Binding a mixed polar and nonpolar face of N-acetylglutamate synthase

A surface made of strands and loops, with nonpolar side chains scattered among charged and polar ones, poses a chemical problem. Covering the nonpolar patches also strips water from their polar neighbours, which then need new partners. Our target, N-acetylglutamate synthase from Piscirickettsiaceae (possibly a single domain of it), presents such a surface to a 75-residue helical minibinder. All structures and effects of sequence changes here are computed, not measured.

Target sequence: MSQEITLKIKNNEDGKLIEECEYLGEQMHGKRTIWHPSGTKISETDFVNGAMHGQHTSWYLSGQVALKAEVVDGNYHGLFTAYWSNGQKREEGRLDTGERVGVFKSWSDAGDLLTEKNHDD

Starting binder: MRFRDLPSAQRMEMLDLLRANGLDPDAPPSDEFDLDSPRMQAALREVAAEYGVPASEFYEAAQQYNENGFDVVFR

Co-folded model of the target and the binder:
């Protein structure tokens, strides 16, 4: 009756893990994780019934978070935060179907506010 | 299918798969992970075929990603 979540993995030609993805039947459903061959996570993305939907996180090779975003039906939609490799916020605002909307702020890697732009104007 | 016509997060996912093969726009290029190396080109063609986009268009997007980072998926 109910199906179970299965985990599928992919290795590169050197045998290094580069992808893990949860499936419900033949559809991606759960988390897809992409790995750098060095063993560091590159990204994690939520999938619902075969479509990117939920959270997306990406990382620098150092292991610091580079990007956190919300995704709806394959497009960035909702809150969006980018970071410098030292962990300081780089840019933050809201996306509507892949386009910046409302107020976006950007900062230097020292934490100084550089810009504050309203994309609705 | 054109790369530009894919949803924005899906375009980023394609680029993340190249990072899994060594592309890193936030690090200096190296001979092993050069975008033009045979290994990277093979990975690029495989990902492009998976998503049904022309390899040449994806290559151009990868060049922009390597130079400008994630902003390539918002243009």
């Amino acid at each position: 009756m109910s199906q179970e979540i299965t985990l599928k993995i992919k290795n590169n030609e050197d045998g290094k893990l580069i992808e893990e993805c949860e499936y419900l039947g033949e559809q991606m459903h759960g988390k897809r994780t992409i790995w750098h061959p060095s063993g560091t996570k590159i990204s994690e993305t939520d999938f619902v019934n075969g479509a990117m939907h939920g959270q997306h996180t990406s990382w620098y090779l150092s292991g610091q978070v580079a990007l956190k975003a919300e995704v709806v039906d394959g497009n960035y939609h909702g809150l969006f935060t980018a970071y410098w490799s030292n962990g300081q916020k780089r840019e933050e605002g809201r996306l509507d179907t892949g386009e910046r909307v409302g107020v976006f702020k950007s900062w230097s890697d020292a934490g100084d506010l550089l810009t504050e732009k309203n994309h609705d104007d | 299918m054109r790369f530009r016509d894919l949803p924005s997060a899906q375009r980023m996912e394609m680029l993340d798969l190249l990072r899994a093969n060594g592309l890193d726009p936030d690090a200096p290029p190296s001979d092993e992970f050069d975008l033009d190396s045979p290994r990277m080109q093979a990975a690029l063609r495989e990902v492009a075929a998976e998503y049904g986009v022309p390899a040449s268009e994806f290559y151009e997007a990868a060049q922009q990603y390597n130079e400008n980072g994630f902003d390539v998926v918002f243009r």

Each mutant is made from the running best, initially the starting binder, and compared with it. Swaps are always in the binder and are carried forward only where stated.

We begin with E13M/D16P, in helix 1. Binder Glu13 forms a salt bridge with target Arg32 and a hydrogen bond with Thr45, while binder Asp16 touches target Ile42 and hydrogen-bonds to Ser43. With these swaps, the binder is predicted to bind far less avidly. No reliable pose emerges. Losing the charge pair or putting proline in a helix could each be responsible.

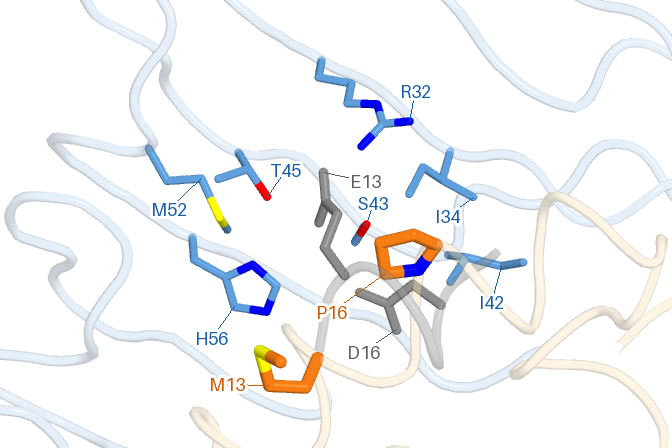
E13M/D16P laid onto the earlier pose near target Arg32, Ile42, Ser43 and Thr45, with old side chains gray, new ones orange and target residues blue. Throughout, dashed lines are the polar contacts of just the one model drawn; only those that persist from model to model count as bonds in the text.

R39T replaces a helix 2 arginine that pairs with target Asp14. The computed call is neutral. Threonine makes no lasting contact, suggesting that this salt bridge is dispensable in the starting binder.

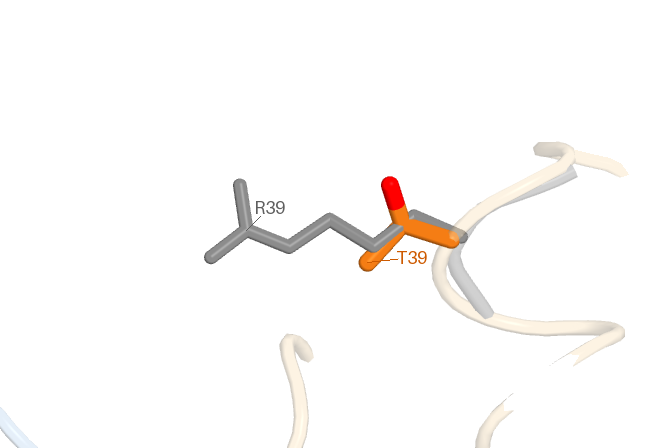
R39T, with the old binder laid onto the new pose.

In D24I/D71V, binder Asp24 rests on target Leu61, and binder Asp71, in helix 4, pairs with target Arg100 near Glu91. The complex is predicted to be looser than with the running best. Neither new side chain holds a contact, so the added nonpolar surface apparently finds nothing to cover.

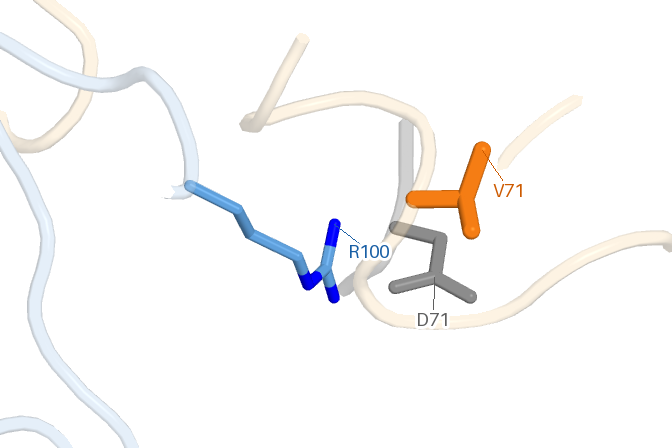
D71V with target Arg100.

D16M changes the helix 1 aspartate beside target Ile42 and Ser43. The binder is predicted to bind more avidly, and this becomes the running best. Met16 gives up the hydrogen bond but lies against target Ser43. A neutral side chain is probably cheaper to bury here than a carboxylate.

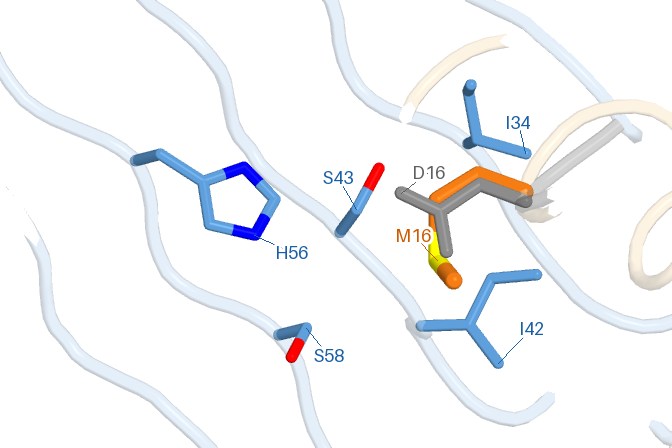
D16M with target Ile34, Ile42 and Ser43.

P7T/N21Y alters a loop proline lying on target Gly74 and Asn75, and a helix 1 asparagine that grazes target Pro37. The prediction is favorable, and both swaps are carried forward. Binder Thr7 keeps the packing and adds a hydrogen bond to the backbone of target Gly74, while binder Tyr21 reaches target Ile18. Either gain could outweigh the hydrogen bonds lost by binder Ser8.

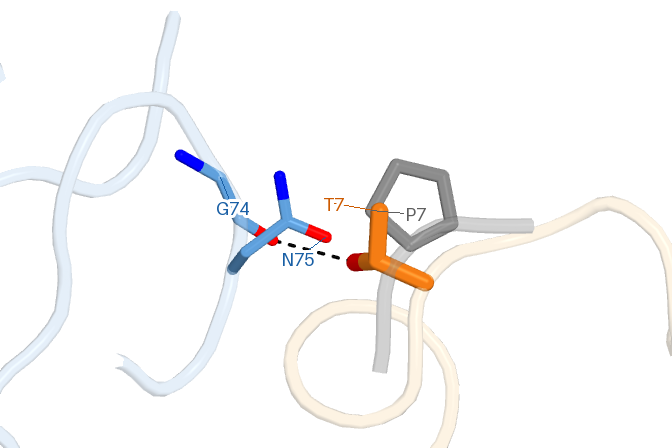
P7T with target Gly74 and Asn75.

R4E reverses the charge of a loop residue with no stable target contact. The complex is expected to be far looser. Glutamate finds no partner either, and the contacts do not explain the result.

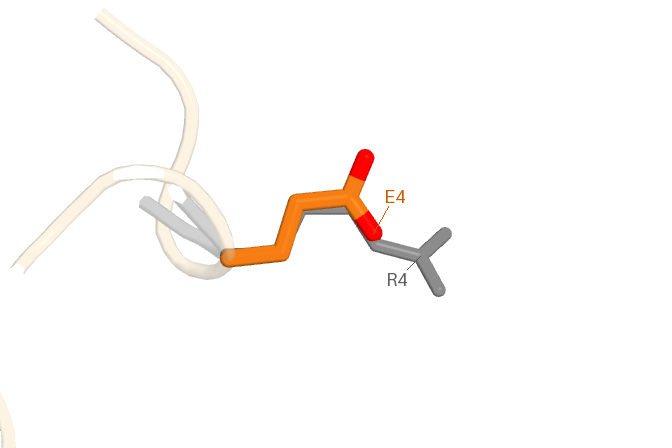
R4E in the binder.

Q10K replaces a helix 1 glutamine resting on target Met52. With this swap, the binder is expected to bind much less avidly. Lysine loses that contact, perhaps because a charged group favors water over a place beside methionine.

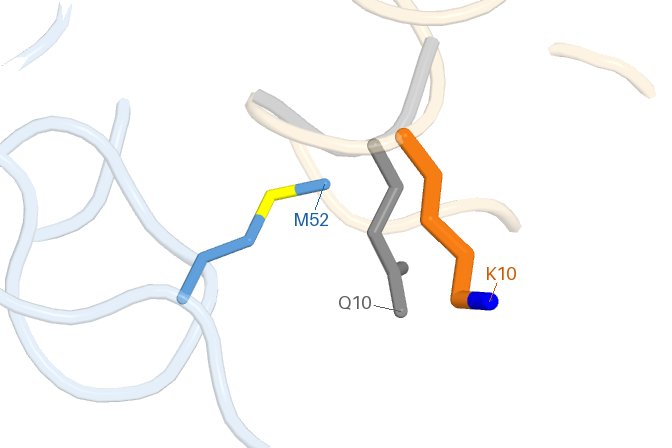
Q10K with target Met52.

A9Q enlarges a helix 1 alanine that sits against target Asn75 and Tyr76. The computed call is unfavorable. Glutamine reaches target Met52, but the binder shifts and its Thr7 loses hold of target Gly74 and Asn75. There seems to be little spare room here.

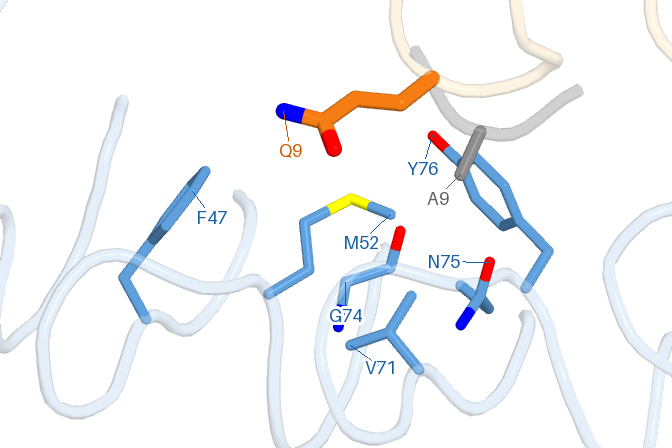
A9Q with target Met52, Gly74, Asn75 and Tyr76.

M12K/D26Y changes a helix 1 methionine touching target Leu67 and Tyr76, and a loop aspartate touching target Tyr60. The complex is predicted to be much looser, and the binder cannot be placed with confidence. A charge against a nonpolar patch is a plausible cause, though the tyrosine may contribute.

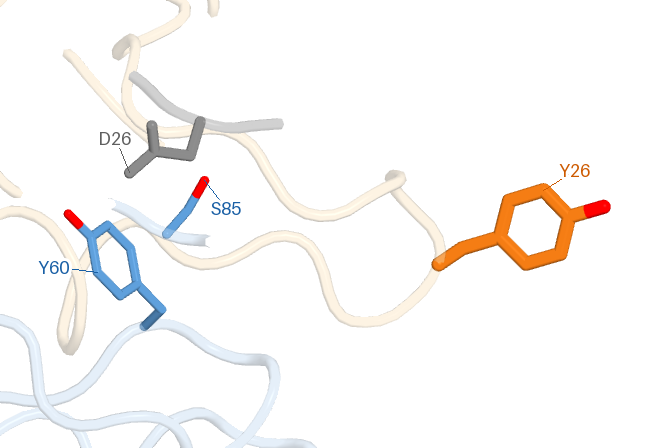
D26Y laid onto the earlier pose near target Tyr60 and Ser85.

A9Y/E13Q replaces the alanine beside target Asn75 and Tyr76, and the glutamate bonded to target Arg32 and Thr45. The binder is expected to bind far less avidly. Tyr9 now hydrogen-bonds to target Arg32 and meets Phe47 and Met52, while binder Gln13 only brushes the surface. Crowding and the missing salt bridge may both matter.

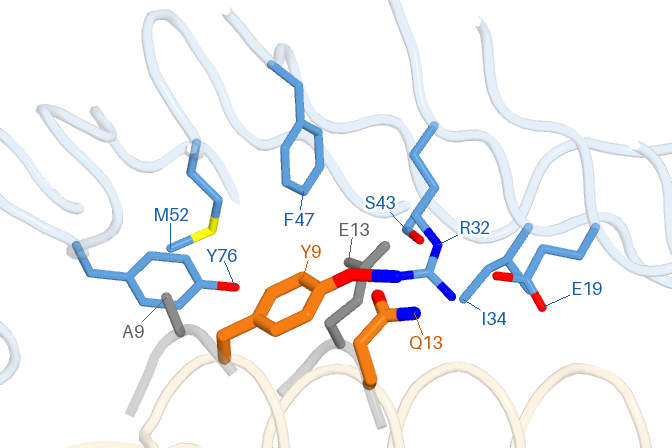
A9Y/E13Q with target Arg32, Phe47, Met52 and Tyr76.

A9L/R39V changes the same alanine along with binder Arg39, which now pairs with target Glu13 and Asp14. The prediction is strongly unfavorable. Leucine touches a broader patch, including target Met52 and Val71, but binder Gln10 and Met12 lose packing, and valine makes no salt bridge. One residue's extra contacts may come at its neighbours' expense, although the two swaps cannot be separated.

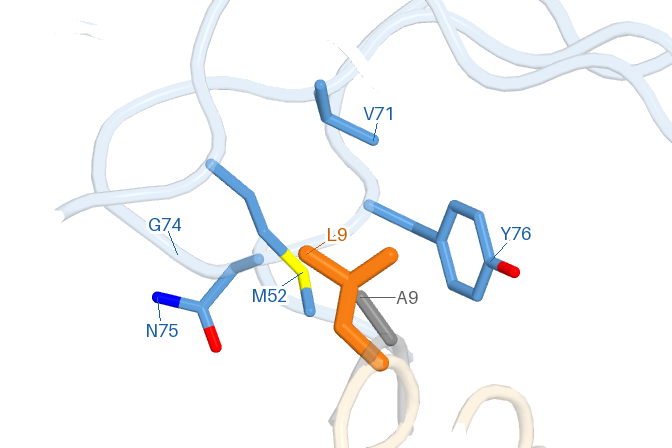
A9L with target Met52, Val71, Asn75 and Tyr76.

In E50K/N68M, binder Glu50 in helix 2 pairs with target Arg32, while binder Asn68 in helix 3 has no regular partner. The modelled complex is far looser. Lysine sets a positive charge beside target Arg32, and methionine merely skims target Arg90. Repulsion is the likelier explanation, though it is not tested alone.

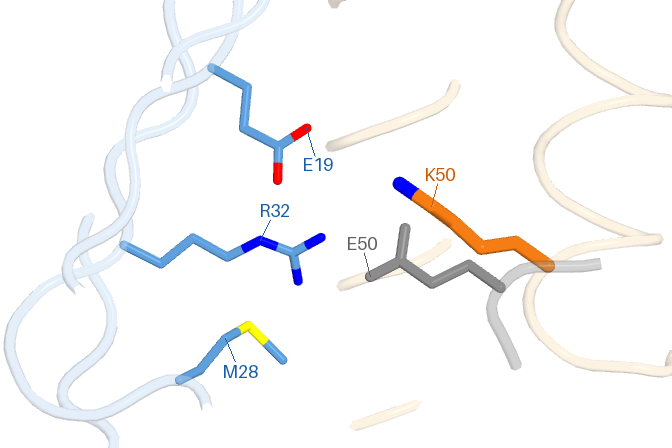
E50K with target Glu19, Met28 and Arg32.

L23Q replaces a loop leucine that makes no lasting target contact. The binder is expected to bind much as before. The pose shifts and glutamine grazes target Leu61, apparently to little net effect.

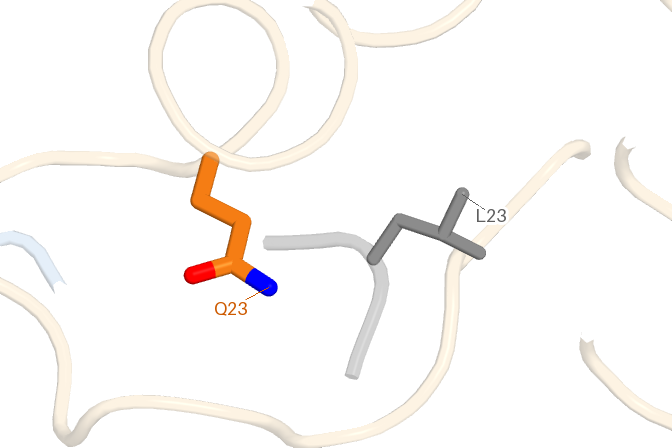
L23Q, with the old binder laid onto the new pose.

F70W enlarges a helix 4 ring lying on target Ala82 and Arg90. The computed call is neutral. Tryptophan still covers target Ala82, so either aromatic seems to serve.

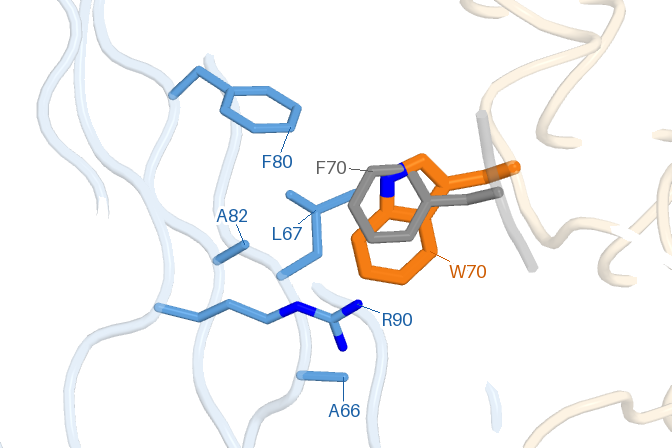
F70W with target Phe80, Ala82 and Arg90.

R39E reverses the charge paired with target Glu13 and Asp14. The complex is expected to be much looser. Glutamate holds no contact with that acidic loop. Since threonine is tolerated here, albeit in an earlier background, repulsion seems to explain this better than the lost salt bridges alone.

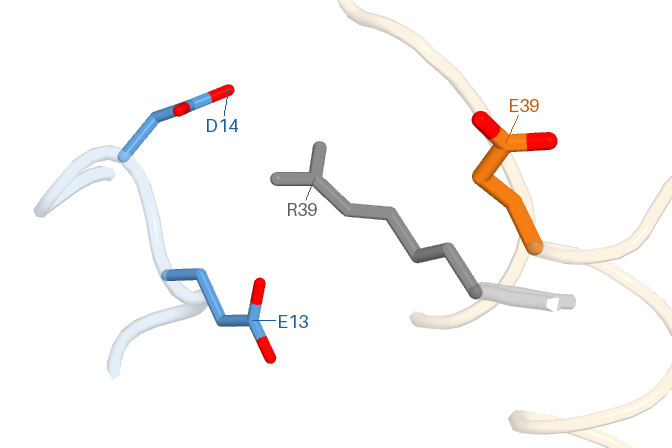
R39E with target Glu13 and Asp14.

E13D shortens the binder glutamate that meets target Arg32, Thr45 and Met52. The binder is predicted to bind less avidly. Aspartate keeps the salt bridge and the packing but loses the hydrogen bond to target Thr45, suggesting that reach matters as well as charge.

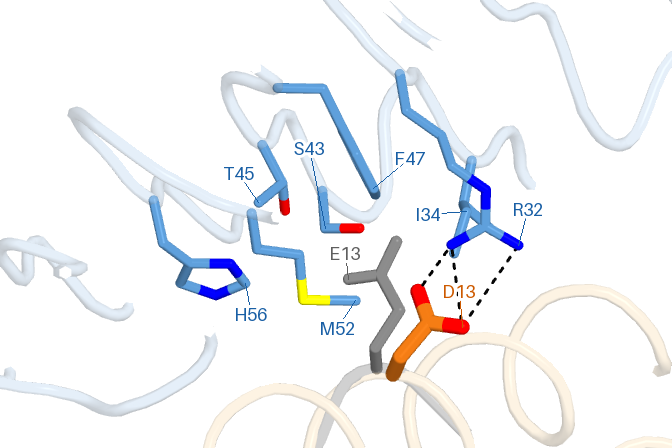
E13D with target Arg32, Thr45 and Met52.

N68S trims the helix 3 asparagine, which has no stable partner on the target. The prediction is neutral. Serine has none either, consistent with a position outside the interface.

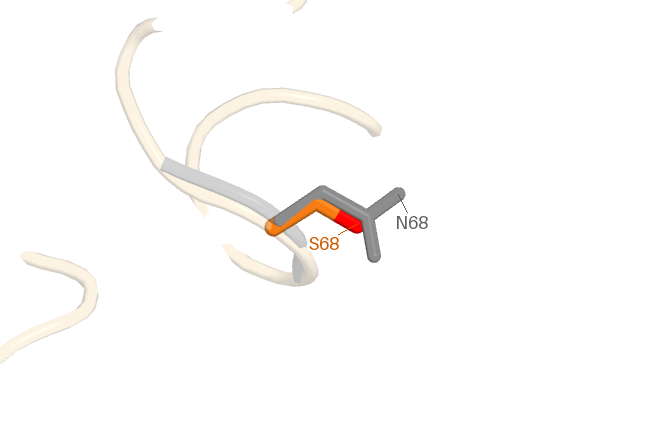
N68S in the binder.

In S8V/M12W, both old helix 1 residues touch target Tyr76, and the methionine also touches target Leu67. The complex is predicted to be tighter, and this becomes the running best. Valine stays on target Tyr76, while tryptophan lies against target His56 and Leu67 and hydrogen-bonds to His56 and Ser58. An indole, a broad ring with a polar NH, plausibly suits this mixed patch, but the credit belongs to the pair.

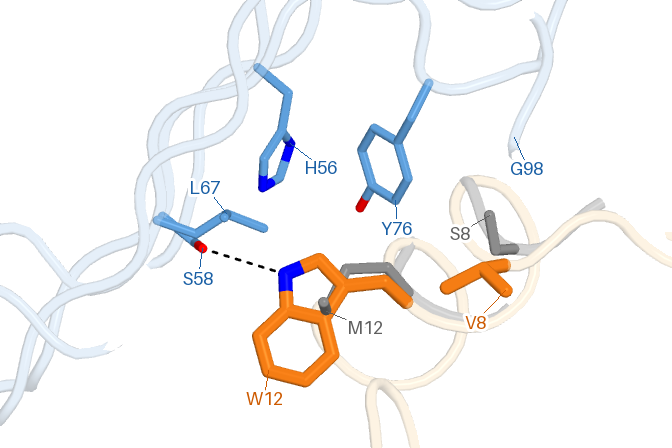
S8V/M12W with target His56, Ser58, Leu67 and Tyr76.

R19E/F74V changes a helix 1 arginine that touches target Ile42 and hydrogen-bonds to the Trp59 backbone, and a helix 4 phenylalanine set among target Leu67, Tyr76 and Phe80. The binder is predicted to bind far less avidly. Glutamate touches target His36 and Ile42 without that hydrogen bond, and valine loses the ring's contacts. Either loss could be costly.

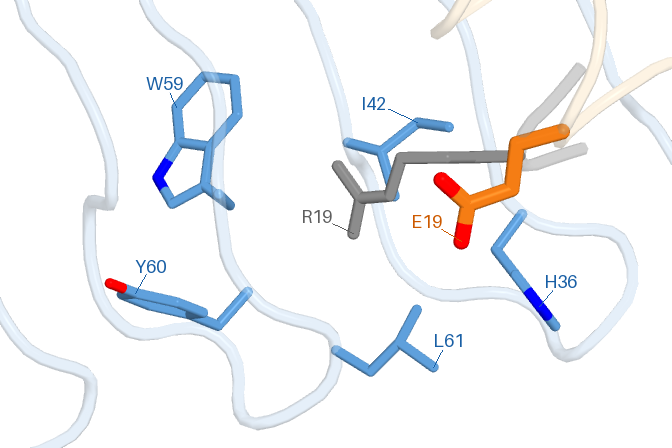
R19E with target His36, Ile42 and Trp59.

The best design overall carries P7T/S8V/M12W/D16M/N21Y. It is predicted to bind far better than the start, with a confidently modelled interface.

Final binder: MRFRDLTVAQRWEMLMLLRAYGLDPDAPPSDEFDLDSPRMQAALREVAAEYGVPASEFYEAAQQYNENGFDVVFR

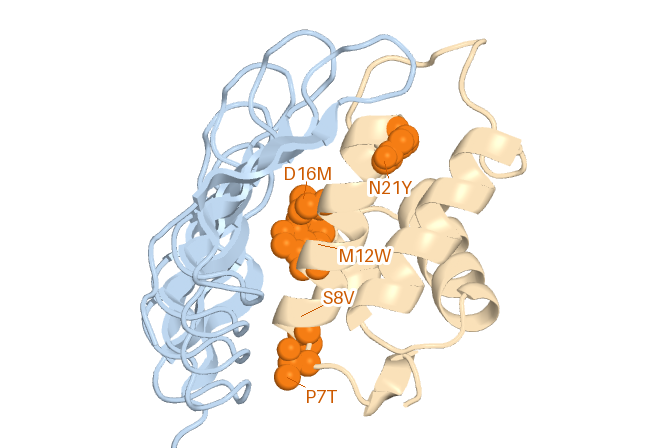
The final complex, with the target pale blue, the binder pale orange and side chains that differ from the start as orange spheres.

What does this target want? The predictions favor an interface carried mainly by binder helix 1. They prefer a small residue at position 9, glutamine over lysine at 10 beside target Met52, glutamate at 13 to reach both target Arg32 and Thr45, and methionine over aspartate at 16. Two pairs of swaps are favored, each tested only together: threonine at 7 with tyrosine at 21, and valine at 8 with tryptophan at 12.

Around this core, the predictions support keeping binder Glu50 opposite target Arg32, binder Arg19 against the target backbone, and binder Phe74 in its nonpolar patch, though each case rests on a double swap. Binder positions 23, 68 and 70 tolerate the single swaps tried. The predictions argue against bulk at binder position 9 and acids at 39 or, for unclear reasons, at 4. With less certainty, they also disfavor lysine at 12 and proline at 16.